# A nanobody interface with the carboxypeptidase CPVL

The site on CPVL, a putative serine carboxypeptidase from Multicrustacea, posed a mixed chemical problem: strand backbone able to form hydrogen bonds lay beside helices bearing both hydrophobic and charged side chains. A 126-residue nanobody had to accommodate all three. All structures and binding outcomes were computed, not measured.

Target sequence: MNLKGMAIGDGLCDPISMTDYGDFLYQLGLLDQQGRTYFKEQGQLVIKYIQNKEWAKAFKVFDTLLNGDTIGSKSYFYNVTGLSNYYNFLLQEEPKDLNYWEKYINDPKRRKEIHVGNLTFHDGKKVEAYLIEDVMKSVKPWIEEILKANNYKVLIYNGQLDIIIASPLTDNFINGLDFQYSDLLKNATRHIWRVDGEVAGYVREVPNFAQVLIRDAGHMVPYDQPKWAYKMITRFTLGKRII

Starting nanobody: QVQLQESGGGLVQAGGSLRLSCAASGSIYRLNIMGWYRQAPGKEREFVAGINSLGITEYADSVKGRFTISRDNAKNTVYLQMNSLKPEDTAVYYCAVRDIIYFPGLGIFIFTSDYWGQGTQVTVSS

Backbone model:
Amino acid sequence: MNLKGMAIGDGLCDPISMTDYGDFLYQLGLLDQQGRTYFKEQGQLVIKYIQNKEWAKAFKVFDTLLNGDTIGSKSYFYNVTGLSNYYNFLLQEEPKDLNYWEKYINDPKRRKEIHVGNLTFHDGKKVEAYLIEDVMKSVKPWIEEILKANNYKVLIYNGQLDIIIASPLTDNFINGLDFQYSDLLKNATRHIWRVDGEVAGYVREVPNFAQVLIRDAGHMVPYDQPKWAYKMITRFTLGKRII
Amino acid sequence: QVQLQESGGGLVQAGGSLRLSCAASGSIYRLNIMGWYRQAPGKEREFVAGINSLGITEYADSVKGRFTISRDNAKNTVYLQMNSLKPEDTAVYYCAVRDIIYFPGLGIFIFTSDYWGQGTQVTVSS
Repeated sequence: MNLKGMAIGDGLCDPISMTDYGDFLYQLGLLDQQGRTYFKEQGQLVIKYIQNKEWAKAFKVFDTLLNGDTIGSKSYFYNVTGLSNYYNFLLQEEPKDLNYWEKYINDPKRRKEIHVGNLTFHDGKKVEAYLIEDVMKSVKPWIEEILKANNYKVLIYNGQLDIIIASPLTDNFINGLDFQYSDLLKNATRHIWRVDGEVAGYVREVPNFAQVLIRDAGHMVPYDQPKWAYKMITRFTLGKRII
Repeated sequence: QVQLQESGGGLVQAGGSLRLSCAASGSIYRLNIMGWYRQAPGKEREFVAGINSLGITEYADSVKGRFTISRDNAKNTVYLQMNSLKPEDTAVYYCAVRDIIYFPGLGIFIFTSDYWGQGTQVTVSS
């Protein structure tokens, strides 16, 4: 199978540059100043652990702060907001039909191995479940290698409403990318992207890289905005600009 | 693995119409793009129209408003209705299929190289 391009949605690509939830959540009104300060302090602790290559400790701080997946108790975020859904800040709880949608979109033919650099893709859920330590490791060098080789196009997209991989965090990561179009990307116009007259999101593009924010979508962008997500992917796979 | 069978090409007068068909057989992914490309003598192959498995379409600017792409998912068949044909539409028209693979747990879309048909000649006389 010959890879021609890849789009990464709401991905924790570079955890060390993607830790400042405090300002984001404060501006949304989900945190007061005390919560904002606590998030910033914990974010610095995550950075410290990552710099020391203590990835399991970094993950523990991150998980205690936001997810609560492995600590056996409620996260700080849940305790101060009452929200158990960190995929969409407009929803209190996860949608009940999300698991059905995930099973529907799974294609039985995807059992073939697909290799992109050092990564192998099978059933993504199984792989994700076993890589907790690797979750806090950066894939930034790998993305930069792909972009510098200039053999493939890369698209990074975000749902506007995502908490766990908030769009400002992705923006901070993207602005730190080092490749031949880095300066062009930093100076690129942010275009309003329209689909059938409706504002679908916002786009920055350079020859081998695009950044897309999709309006009114959480972490699971193809679930929340299937029309706009599949329009984006169709244009990208055809080699067309998103705009 | 995937075979594409094109039909419907031929000779037509300027201003006329043709309808191309392409049937895909073999294993294609649930999410895919079927489409048409064309290559005139001495030119590079260019995109004409595409339609994904959800019915979302894209057109080259040169054919927008004149060509209509459609598909029958039950038959894995794509159609190109070409109206108001011009001499510059003369080319070999190729059908293509590209798989789109989505990994929900990772949030990743990937896409692969096209599978190609053998092509069908369209000639528009002035």

Numbering runs sequentially along each chain, without an antibody scheme. Each design changed the nanobody's parent sequence, the best found up to that point.

## The CDR3 contact surface

The first design, p.Ile100Met/p.Tyr102Phe, altered an isoleucine grazing target Ile233 and Thr237 and a tyrosine resting against target Trp101, Ile105 and Pro222. The change was predicted to hurt binding. Met100 made fuller contact and Phe102 kept the tyrosine's partners, so the contacts did not explain the loss.

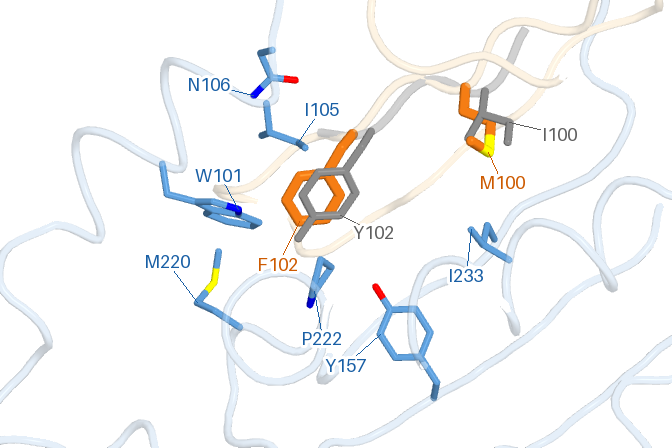
Changes p.Ile100Met/p.Tyr102Phe near target Trp101, Ile105, Pro222 and Ile233, with old side chains gray, new ones orange and target residues blue. The close-ups each come from a single predicted structure, whose polar contacts are dashed; a bond that most other predictions lack is treated as absent in the text.

In p.Leu106Ile/p.Phe109Tyr, the original leucine touched target Glu128, while the phenylalanine bonded to target Ala7 through its backbone and lay among Tyr157, Pro222, Tyr230 and Ile233. The pair greatly weakened predicted binding. No reliable complex emerged. A hydroxyl may have been costly in that largely hydrophobic pocket, although neither change was tested alone.

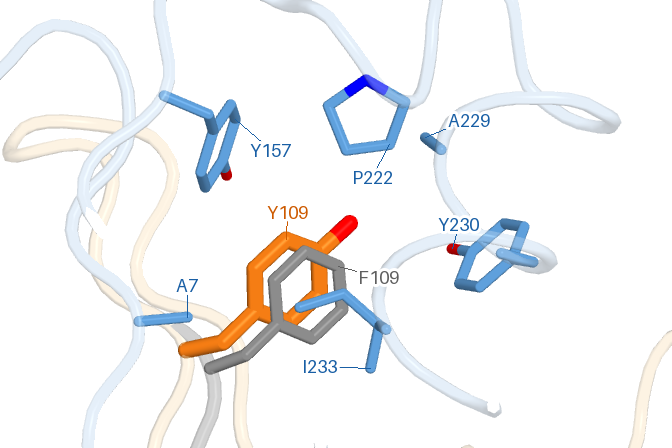
Change p.Phe109Tyr among target Ala7, Tyr157, Pro222, Tyr230 and Ile233.

Next, p.Leu31Pro/p.Ile108Tyr replaced a CDR1 leucine contacting target Ile105 and Tyr230 and an isoleucine contacting target Met6. Predicted binding deteriorated sharply, and the nanobody could not be placed with confidence. Proline may have distorted CDR1, or tyrosine crowded the target strand.

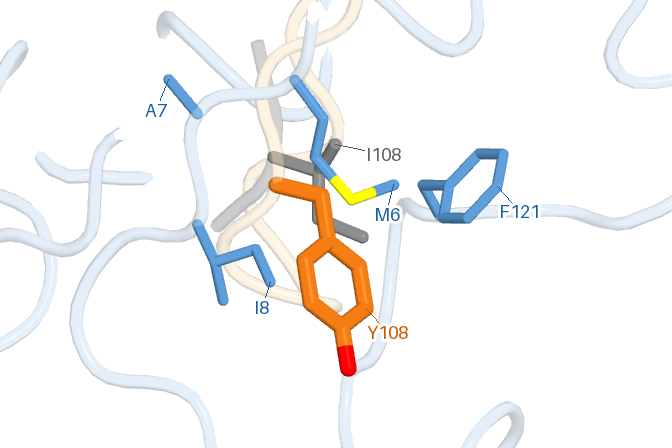
Change p.Ile108Tyr beside target Met6, Ala7, Ile8 and Phe121.

The design p.Tyr102Lys/p.Ile108Pro revisited the ring against target Trp101, Ile105 and Pro222, and the isoleucine against Met6. It was a large predicted regression from the parent sequence, again without a dependable structure. Lysine plausibly brought charge into hydrophobic surroundings, and proline may have strained the backbone between the strand-pairing binder residues Gly107 and Phe109.

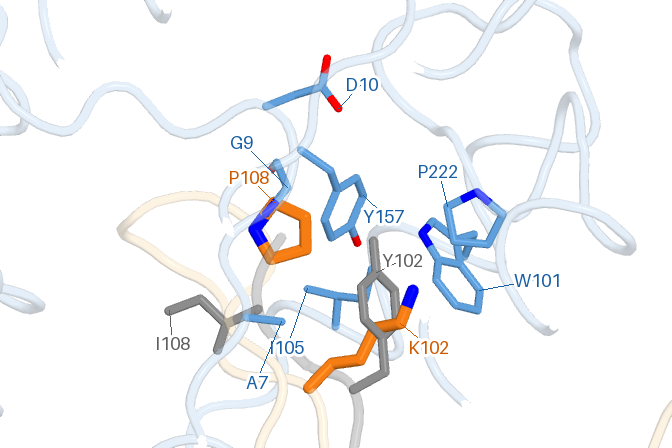
Changes p.Tyr102Lys/p.Ile108Pro near target Ala7, Gly9, Trp101, Ile105 and Pro222.

Before p.Phe103Tyr/p.Pro104Arg, the phenylalanine brushed target Ile114, His122 and Gly124, and the proline met target Ile105. The change hurt modelled binding. Tyr103 settled against target Ile114 and Phe121, and Arg104 formed salt bridges with target Glu94 and Glu102, but binder Phe111 lost its backbone bond to target Gly5. Removing proline's constraint may have cost more than the ion pairs supplied.

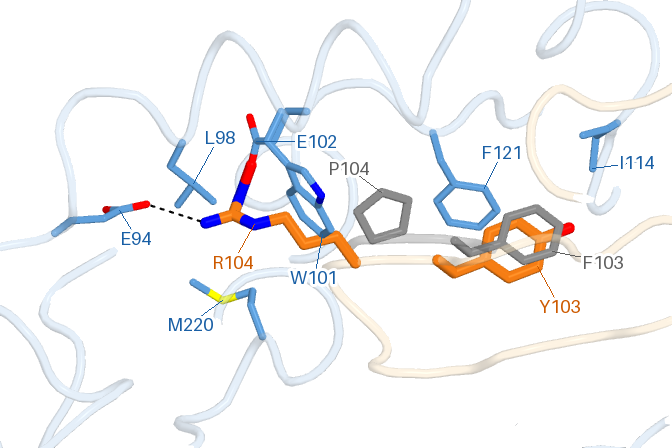
Changes p.Phe103Tyr/p.Pro104Arg near target Glu94, Glu102, Ile114 and Phe121.

The single change p.Arg98Lys replaced an arginine that touched target Thr237 and hydrogen-bonded to its backbone. It strengthened predicted binding and was carried forward. Lysine kept the contact, without the bond in this model, and binder Ile33 now also reached Thr237. The slimmer cation perhaps allowed a closer fit.

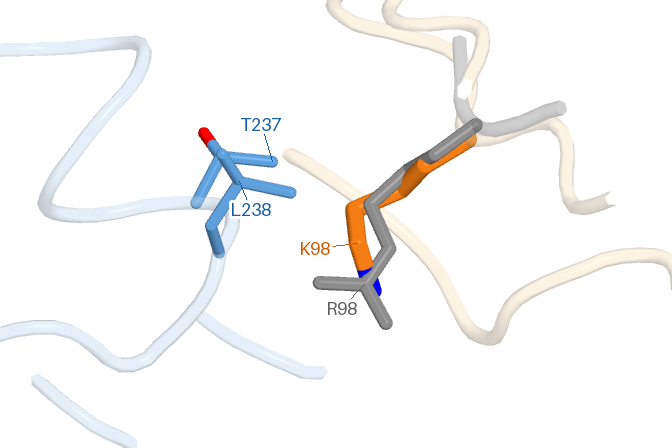
Change p.Arg98Lys beside target Thr237 and Leu238.

## CDR2 and the accompanying loops

In p.Asn52Ser/p.Ile110Leu, the asparagine had hydrogen-bonded to target Thr234, and the isoleucine had lain against target Leu3, Met6 and Ile114. Predicted binding improved, and both changes were retained. Ser52 only skimmed Thr234, but binder Ile56 gained contact there and Leu110 additionally reached target Val116. Better hydrophobic fit may have outweighed lost contacts, including those between CDR1 and target Lys109.

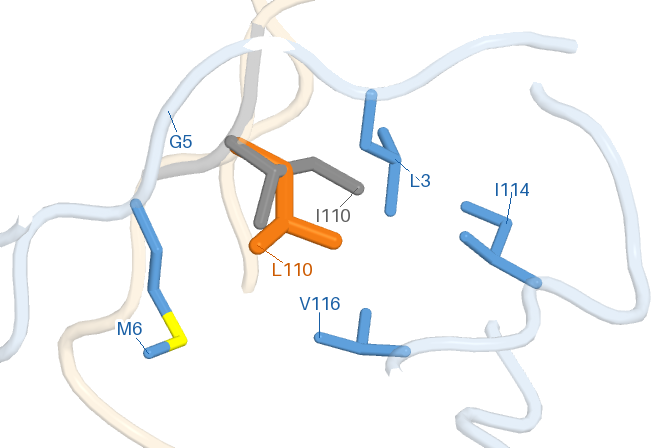
Change p.Ile110Leu among target Leu3, Met6, Ile114 and Val116.

The design p.Leu54Phe/p.Asp114Ser changed a leucine against target Tyr230 and an aspartate with no persistent partner. It was a predicted improvement and became the parent sequence. Phe54 stayed against Tyr230, and binder Ser52 now hydrogen-bonded to target Thr234, although binder Arg30 lost bonds to target Asn106 and Asp107. Aromatic pairing may have helped, but removal of the charge could also have contributed.

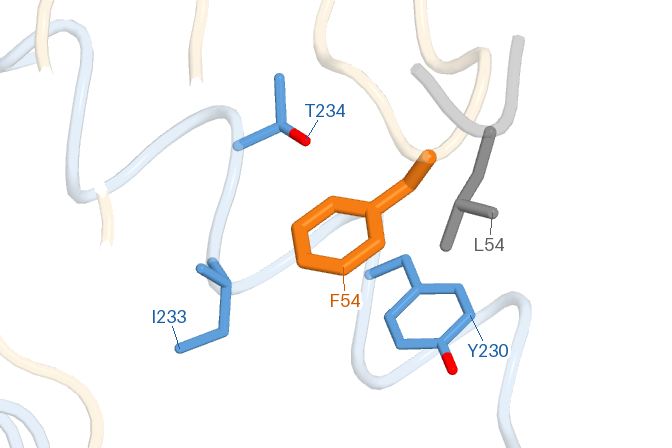
Change p.Leu54Phe beside target Tyr230, Ile233 and Thr234.

With p.Tyr29Ile/p.Ser52Val, the residues replaced were a tyrosine lightly touching target Met1 and the serine bonded to target Thr234. The change was predicted to hurt binding severely. Ile29 found no stable partner, and Val52 made only marginal contact. Valine lacks the hydrogen-bonding group of both serine and asparagine, a plausible part of the penalty.

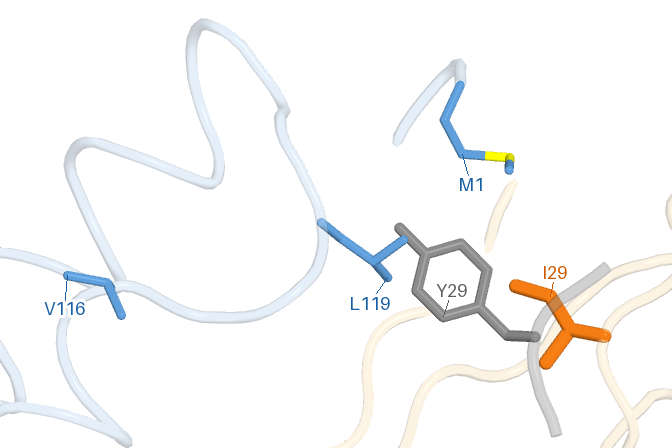
Change p.Tyr29Ile near target Met1, Val116 and Leu119.

Three positions changed in p.Glu58Trp/p.Ile100Asn/p.Ser113Thr. The glutamate had formed salt bridges with target Lys231 and Arg235, the isoleucine had touched target Thr237, and the serine had paired with the backbone of target Asn2. The combination greatly weakened predicted binding, leaving no trustworthy arrangement. Loss of the charge complementing that basic patch was a likely, though unisolated, cause.

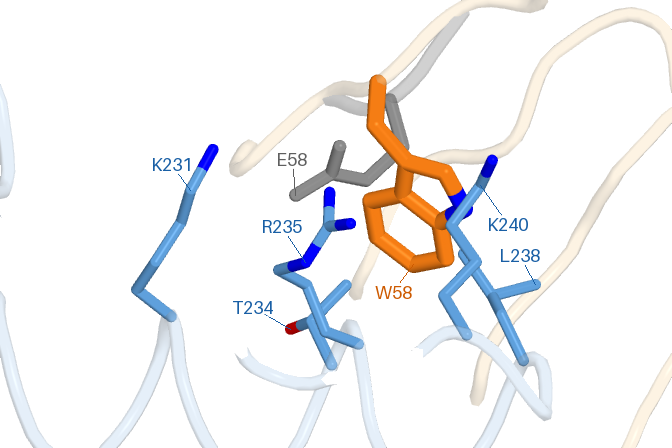
Change p.Glu58Trp, overlaid on the parent complex, near target Lys231, Arg235 and Leu238.

In p.Ile56Arg/p.Tyr59Lys/p.Gly107Lys, the isoleucine had covered target Tyr230, Lys231 and Thr234, the tyrosine had grazed target Lys240, and the glycine had bonded to target Gly9 and Tyr157. Modelled binding deteriorated steeply. Arg56 gained a salt bridge to target Asp196 but approached the like charge of Lys231, while Lys59 lacked a partner. Lys107 kept the backbone bonds and added one to target His219. Repulsion, or strain from replacing glycine, may have outweighed these gains.

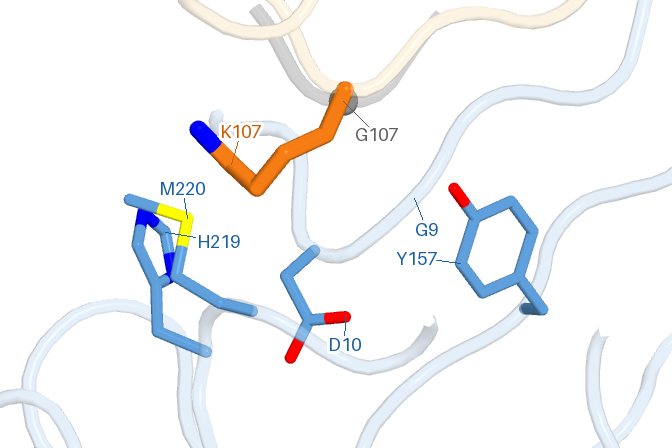
Change p.Gly107Lys among target Gly9, Asp10, Tyr157, His219 and Met220.

## CDR1 and the flanks of CDR3

Of the residues altered by p.Ile28Leu/p.Leu31Tyr/p.Ile33Val, only Ile33 then made steady contact, with target Thr234, Thr237 and Leu238. The design was a predicted advance on the parent sequence and replaced it. Val33 kept Thr237 and Leu238, while Leu28 and Tyr31 remained unengaged. Binder Phe109 gained contact with target Ala7, and binder Tyr102 lost target Trp101. These shifts offered no clear explanation.

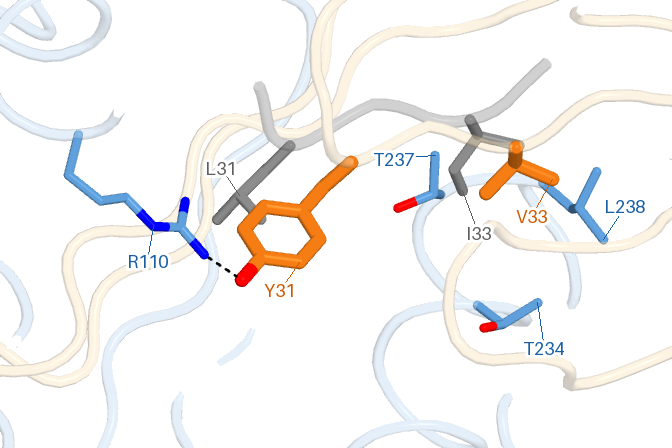
Changes p.Leu31Tyr/p.Ile33Val near target Arg110, Thr234, Thr237 and Leu238.

The design p.Thr57Trp/p.Ile101Glu/p.Pro104Asp replaced a threonine just reaching target Lys231, an isoleucine against target Met1 and a proline now against target Tyr104. The change hurt predicted binding considerably. Trp57 bonded to Lys231 through its backbone, but Glu101 lay near the like charge of target Glu113, and Asp104 made only glancing contacts. Exchanging hydrophobic contacts for poorly matched carboxylates probably contributed.

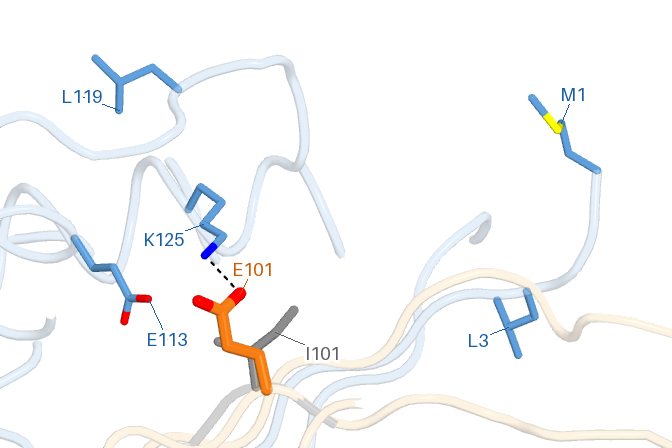
Change p.Ile101Glu near target Met1, Leu3 and Glu113.

In p.Tyr31Arg/p.Phe111Met/p.Ser113Ile, the tyrosine had no lasting partner, the phenylalanine paired with the backbone of target Lys4 and Gly5 and touched Phe236 and Thr237, and the serine paired with target Asn2. The combination weakened predicted binding. Arg31 remained unengaged, Met111 lost the Lys4 bond, and Ile113 lost the Asn2 bond, suggesting that the strand pairing had frayed.

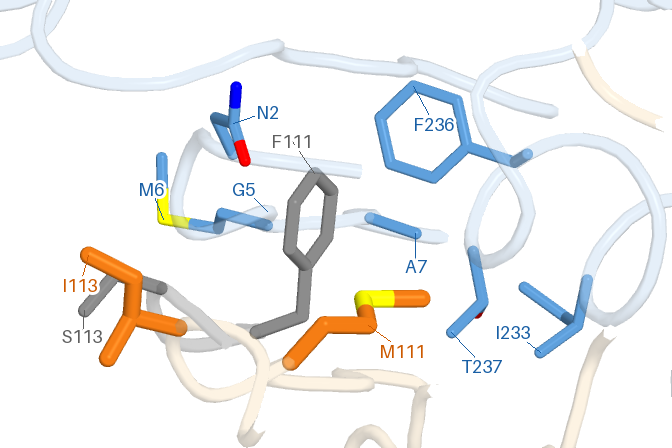
Changes p.Phe111Met/p.Ser113Ile near target Asn2, Gly5, Phe236 and Thr237.

## The assembled interface

The best design carried p.Ile28Leu/p.Leu31Tyr/p.Ile33Val/p.Asn52Ser/p.Leu54Phe/p.Arg98Lys/p.Ile110Leu/p.Asp114Ser. Its interface was confidently modelled, and its predicted binding far exceeded that of the starting nanobody.

Final nanobody: QVQLQESGGGLVQAGGSLRLSCAASGSLYRYNVMGWYRQAPGKEREFVAGISSFGITEYADSVKGRFTISRDNAKNTVYLQMNSLKPEDTAVYYCAVKDIIYFPGLGIFLFTSSYWGQGTQVTVSS

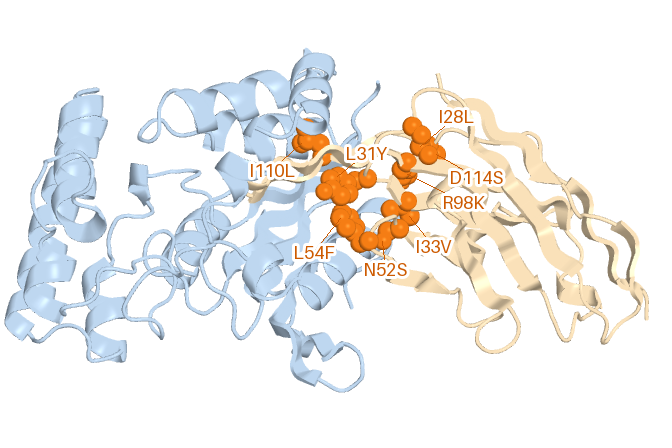
The final complex, with the target pale blue, the binder pale orange and side chains differing from the start as orange spheres.

The predictions favored a CDR3 that paired with the target backbone between Asn2 and Gly9 through binder Gly107, Phe109, Phe111 and Ser113. They supported phenylalanines at binder positions 109 and 111, Tyr102 against target Pro222, proline at 104, and aliphatic side chains at 101 and 110. Along the target helix from Tyr230 to Leu238, they favored binder Phe54, Ile56 and Val33, a small hydrogen-bonding residue at 52, lysine at 98, and Glu58 facing target Lys231 and Arg235.

Designs fared worse in the predictions when they introduced prolines, put charges in place of hydrophobic contacts or disturbed the strand pairing, even when new salt bridges appeared. Only the preference for Lys98 rested on an isolated change, and the others were inferred from combinations.